Designing a minibinder against a SprT-like protein

A leucine on a helix, with glycine and cysteine as neighbours and acidic residues nearby, marked this site on the target, a SprT-like domain-containing protein from Sphingobacteriales. All structures and outcomes were computed, and none was measured in a laboratory.

Target sequence: MRKQPAKMVKPANPKMDKTLKQKYKEDFAALTTLVNSFDPCGLIGSGAPPDEYDCLTHKLLSAVYNKKTLQELKDLVLHELTHHFAVLPDTATLEEPVKSRFYNNLNNLLAALENKFY

Starting binder, 83 residues: SNWRNREVRVNFIPEVPQVSEEVQQKIREEVIRRLEEDPELERKFLKNKSVLVVVRVDGKTVRGRVFLLKRGSVIIRVLAIIN

Co-folded model of the target and the binder:
Amino acid sequence: MRKQPAKMVKPANPKMDKTLKQKYKEDFAALTTLVNSFDPCGLIGSGAPPDEYDCLTHKLLSAVYNKKTLQELKDLVLHELTHHFAVLPDTATLEEPVKSRFYNNLNNLLAALENKFY
Amino acid sequence: SNWRNREVRVNFIPEVPQVSEEVQQKIREEVIRRLEEDPELERKFLKNKSVLVVVRVDGKTVRGRVFLLKRGSVIIRVLAIIN
């Protein structure tokens, strides 16, 4: 007589769904801090409300959850700064020392994203 | 739209030394006048939420990027002051 394997119990847990919503809120807040520290347009440093970059933050968090590479996150940031904020029409037009400071700050953002989410 | 009723702040990139409050007020006034007097500049500003502006203040050329924030206030970020 052949023994059947034990049945696997599939979890169904509304508490886990609430935990995922709380994790999203915490991740969004953490990423907001990172994006505002990056402050690519100098807005936060100039006294702007902390939600001015929320569109960028939402897009970055979505990309992180979709497991995009750091290079894809970099490309996303550059795209949004070029087209949404119109402050980076072409990286070739930035001059030193502004160019080096921008890319250093972007690299710091990407390193922080890797450390926090990857 | 009436830019003179907006909160307008002036900020400087690190490479540009901050100027006196009196000069900052002149910068605000010249930028507002440019937006009022130049319909193409205003149209671009409203569409893109930022625009490059060049003004003359106290015999100097001031280049800045002007940002329209979500709540309608304005930030002028001075990028260069050229004699």

That leucine, target Leu43, lay against Phe67, Leu69 and Ile75 on the binder's third and fourth strands. Each trial mutated the current lead, initially this starting design, and was compared with it.

Trial 1 combined R9L, L69I, K70E and I75Q. Binder Arg9 had hydrogen-bonded to target Gly47 and Lys70 to Asp51 and Glu52, while Leu69 and Ile75 covered Leu43. Predicted binding was far weaker, and no reliable complex emerged. A glutamate facing acidic residues and poorer cover for the leucine were both plausible causes.

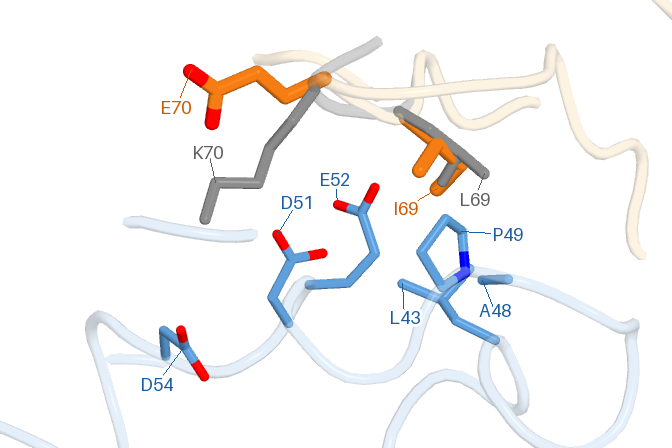
L69I and K70E, overlaid on the earlier pose near target Leu43, Asp51 and Glu52, with old side chains gray, new ones orange and target residues blue. In every panel, a dashed line is a polar contact in that particular model; some don't hold up in repeat predictions, and the text doesn't count them.

Trial 2 introduced E15R, F67L, L69M and I75Q. Binder loop residue Glu15 had formed a salt bridge with target Arg101, and the others had all touched Leu43. Predicted affinity fell sharply, leaving the binder's placement uncertain. Arginine may have repelled Arg101 while the hydrophobic cluster lost its fit.

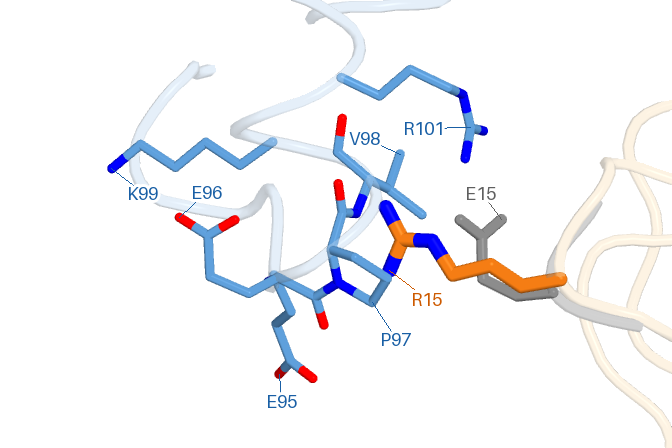
E15R, overlaid on the earlier pose near target Pro97 and Arg101.

Trial 3 made R9I, E42S, N48G and L79Q. Binder Arg9, on the first strand, had bonded to the backbone of target Gly47, and Asn48 had grazed His84 through Ala86; Glu42 and Leu79 had no lasting contact. Predicted affinity rose, and this became the current lead. Ile9 only brushed target Ser46, but Gln79 hydrogen-bonded to Asp90 and rested on Ala92, and binder Lys70 gained a salt bridge to Asp51. An amide can donate a hydrogen bond where leucine cannot, which may have helped, although no mutation was tested alone.

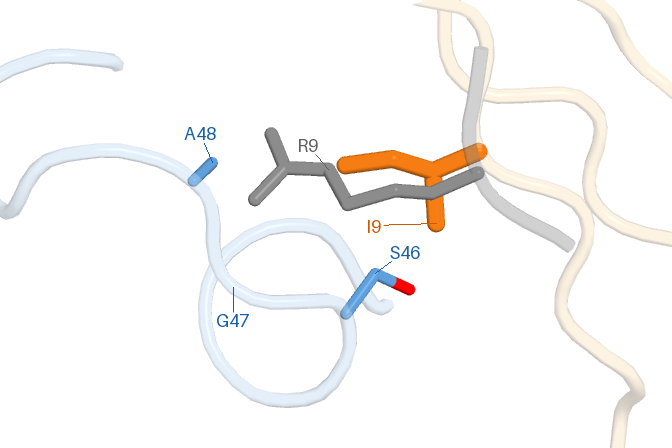
R9I beside target Ser46, Gly47 and Ala48.

Trial 4 tested S50R, R65H, F67W and I75L. Binder Ser50 and Arg65 had bonded to the target backbone at Phe85 and Ala86 respectively, with Arg65 also pairing with Asp90. Phe67 had nestled against target Cys41, Leu43 and Val87, and Ile75 against Ser46. The set was predicted to be very damaging. No dependable arrangement was found, perhaps because larger side chains crowded the site and histidine could not replace the salt bridge.

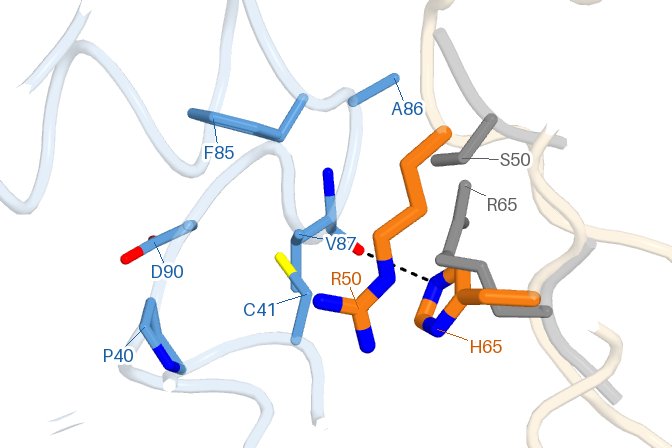
S50R and R65H near target Phe85, Ala86 and Asp90.

Trial 5 comprised R63Q, R65Y, F67Y and R71H. Binder Arg63 had skimmed target Ala92, Arg65 and Arg71 had paired with Asp90 and Asp51, and Phe67 had covered the patch around Leu43. Predicted binding was weaker. Tyr65 bonded to the backbone of target Val87, Tyr67 no longer touched that valine, and His71 leaned on Pro49. The new contacts probably did not repay the lost salt bridges.

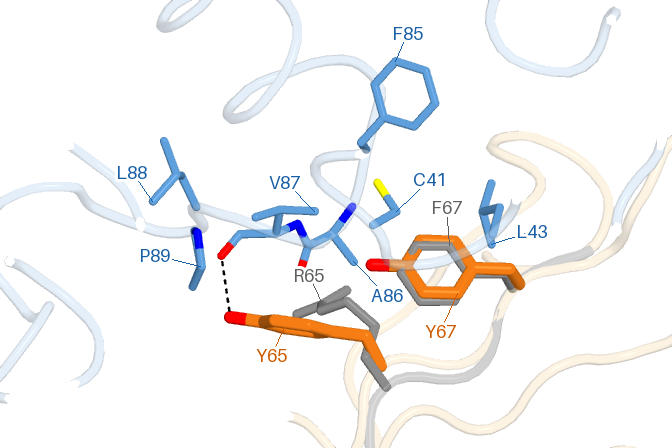
R65Y and F67Y near target Cys41, Leu43 and Val87.

Trial 6 applied L69R, I75V, R77S and Q79E. In order, these binder positions had contacted target Leu43, Ser46, Gly42 and Asp90. Predicted affinity decreased greatly, with no trustworthy pose. Likely liabilities were a charge against Leu43 and a carboxylate beside Asp90.

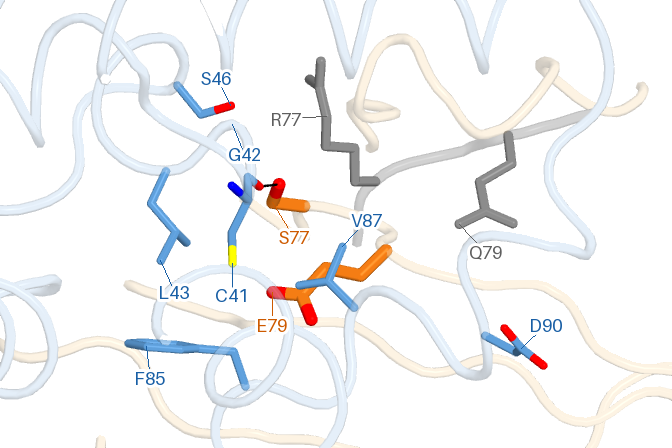
R77S and Q79E near target Gly42 and Asp90.

Trial 7 brought together K49E, L52F, R65F and L69A. Binder Lys49 had lain against target His84 and Phe85, Leu52 had grazed Arg65's partner Asp90, and Leu69 had spanned Leu43, Ala48 and Glu52. The mutations were predicted to impair binding severely, and the new contacts could not be established. Phenylalanine cannot form a salt bridge, and alanine probably left a gap over Leu43.

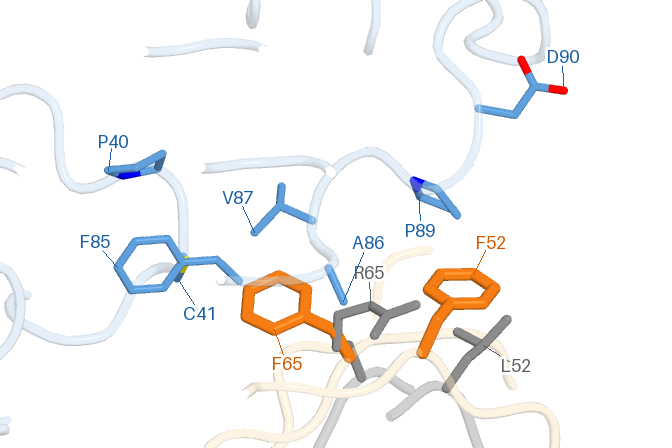
R65F and L52F near target Val87, Pro89 and Asp90.

Trial 8 made G48N, R56E, Q79L and I82V. Of these binder residues, only Gln79 had steadily touched the target, at Asp90 and Ala92. Predicted affinity fell. The restored Leu79 met target Thr93 instead, and binder Lys70 lost its salt bridge. This agreed with trial 3 in suggesting a role for glutamine, but position 48 had also reverted.

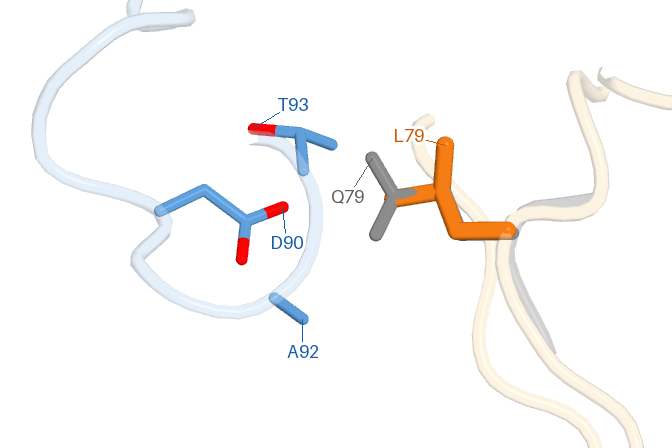
Q79L near target Asp90, Ala92 and Thr93.

Trial 9 tested R63T, L69K and K70Y. Binder Arg63 had brushed target Ala92, Leu69 had covered Leu43, and Lys70 had engaged Asp51 and Glu52. Predicted binding was much weaker, and no convincing complex formed. Removing a positive charge from the acidic edge and adding one at the hydrophobic patch probably suited neither.

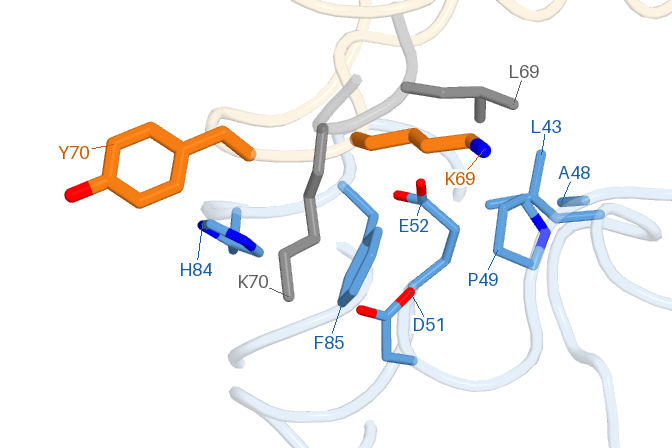
L69K and K70Y, overlaid on the earlier pose near target Leu43, Asp51 and Glu52.

Trial 10 introduced N11S, P17K and K60L. Binder Asn11, on the first strand, had touched and hydrogen-bonded to target Ser46; the others had no persistent contact. The set was predicted to be advantageous and was carried forward in the current lead. The smaller Ser11 kept the hydrogen bond, binder Lys49 settled against target Ala86, and Ser50 gained a backbone-to-backbone bond with Phe85. These gains arose at unmutated positions, so the contacts did not reveal which mutation helped.

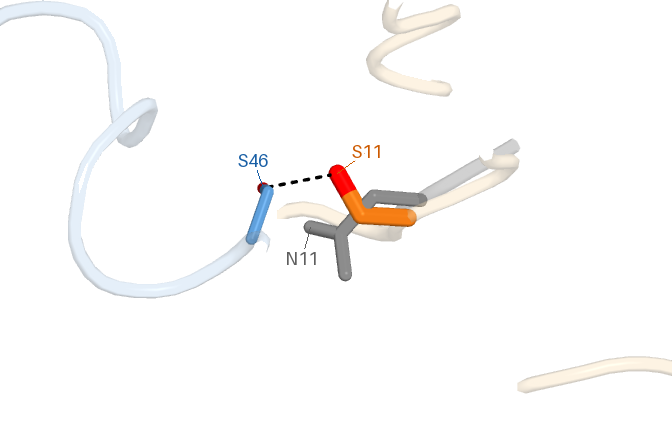
N11S beside target Ser46.

Trial 11 combined I9L, S11D, R65A and F67I. Binder Ile9 and Ser11 had met target Ser46, Arg65 had held Ala86, Val87 and Asp90, and Phe67 had bridged Cys41, Leu43 and Val87. Predicted affinity fell steeply. Asp11 still bonded to Ser46, but Ala65 scarcely reached Ala86 and Ile67 retained only Leu43. The shorter side chains on the third strand seemed the likeliest cause.

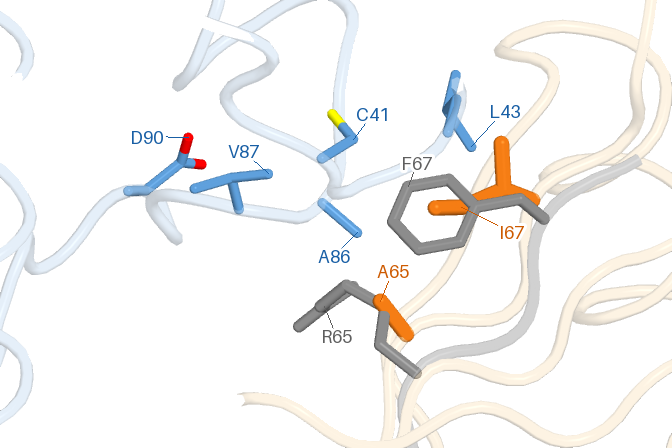
F67I and R65A near target Leu43, Val87 and Asp90.

Trial 12 applied I9S, P14R, E15R and L69T. Binder Pro14 and Glu15 had contacted target Arg101, Ile9 had skimmed Ser46, and Leu69 had rested on Leu43. A large decrease in predicted affinity followed, with the pose unresolved. Arginines facing Arg101 may have been repelled, and threonine was perhaps too small and polar for Leu43.

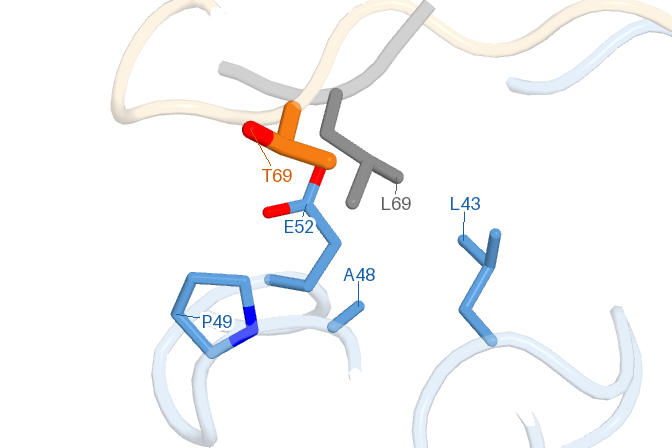
L69T near target Leu43, Ala48 and Glu52.

Trial 13 comprised R63M, F67W and K70N. Binder Arg63 had grazed target Ala92, Phe67 had occupied the hydrophobic patch, and Lys70 had paired with Asp51. Binding was predicted to be far weaker. Trp67 kept the old contacts and added target Phe85, but binder Ser50 lost its bonds to that residue and Asn70 did not hold Asp51. The bigger ring may have displaced the Ser50 loop, though the missing charge could also explain the result.

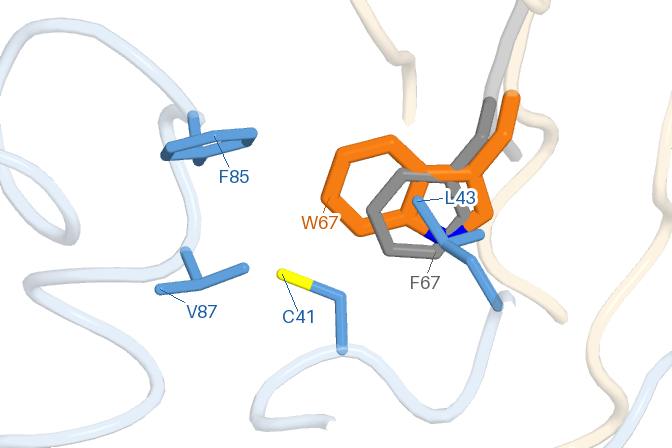
F67W among target Cys41, Leu43, Phe85 and Val87.

Trial 14 made R63N, I75M, R77E and Q79I. Binder Arg63 had lain near target Ala92, Ile75 on Leu43 and Ser46, and Arg77 on Gly42, while Gln79 bonded to Asp90. The combination was predicted to be highly damaging and gave no reliable placement. Altered packing along the fourth strand, added negative charge and the missing amide could each have contributed.

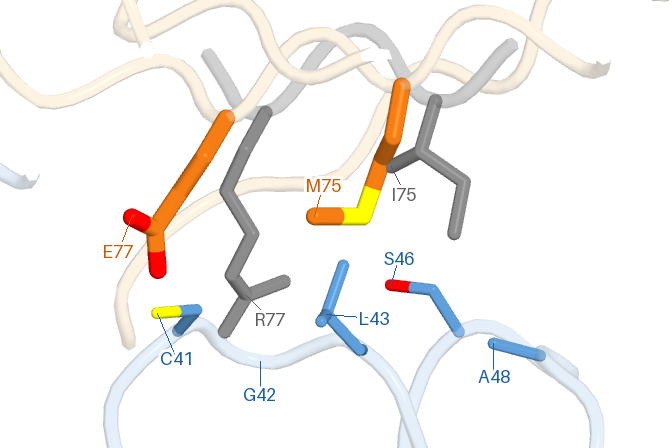
I75M and R77E near target Gly42, Leu43 and Ser46.

Trial 15 tested E15D, K70L and R71Y. Binder Glu15 had formed a salt bridge with target Arg101, as Lys70 and Arg71 had with Asp51. Predicted affinity decreased sharply, and the interface was undefined. Asp51 was presumably left without its positive partners, and the shorter Asp15 may have struggled to reach Arg101.

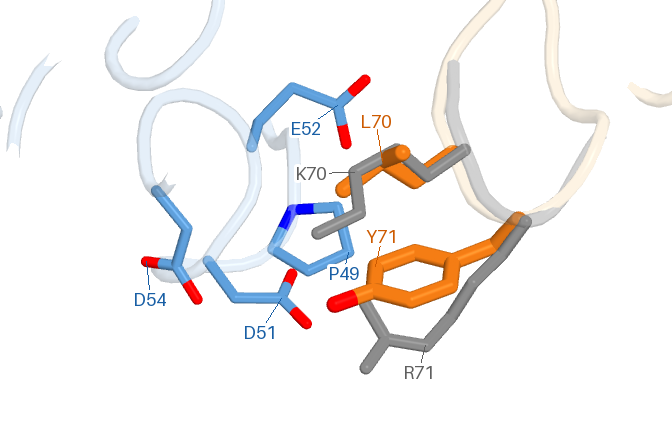
R71Y and K70L, overlaid on the earlier pose near target Pro49, Asp51 and Glu52.

Trial 16 introduced E15L, K49R and F67L. Binder Glu15 had contacted target Pro97, Val98 and Arg101, Lys49 had touched Ala86, and Phe67 had sat over Leu43. These mutations were predicted to impair binding greatly. With no credible pose to inspect, the loss of a salt bridge and an aromatic ring remained only a likely explanation.

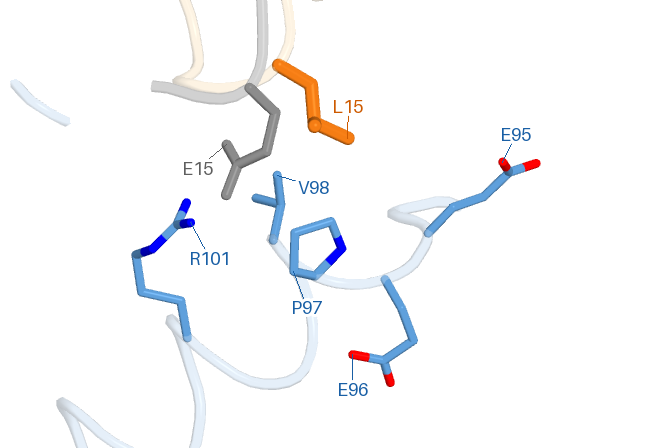
E15L near target Pro97, Val98 and Arg101.

The best design came from trial 10 and carried R9I, N11S, P17K, E42S, N48G, K60L and L79Q. Its predicted binding was far stronger than that of the starting design.

Final sequence: SNWRNREVIVSFIPEVKQVSEEVQQKIREEVIRRLEEDPELSRKFLKGKSVLVVVRVDGLTVRGRVFLLKRGSVIIRVQAIIN

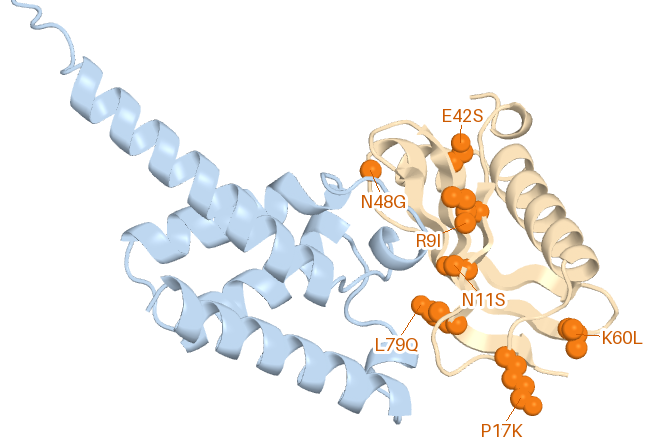
The final complex, with the target pale blue, the binder pale orange and side chains that differ from the start as orange spheres.

Because mutations came in groups, preferences at single positions remained inferences. The predictions favored a hydrophobic centre of binder Phe67, Leu69 and Ile75 over target Leu43, ringed by complementary charges: Lys70 and Arg71 for target Asp51, Arg65 for Asp90, and Glu15 for Arg101. They also favored neutral hydrogen-bonding residues, with binder Ser11 at target Ser46, Ser50 at the Phe85 backbone and Gln79 at Asp90. They disfavored designs that resized the central side chains or made them polar, removed the surrounding salt bridges, or set like charges face to face.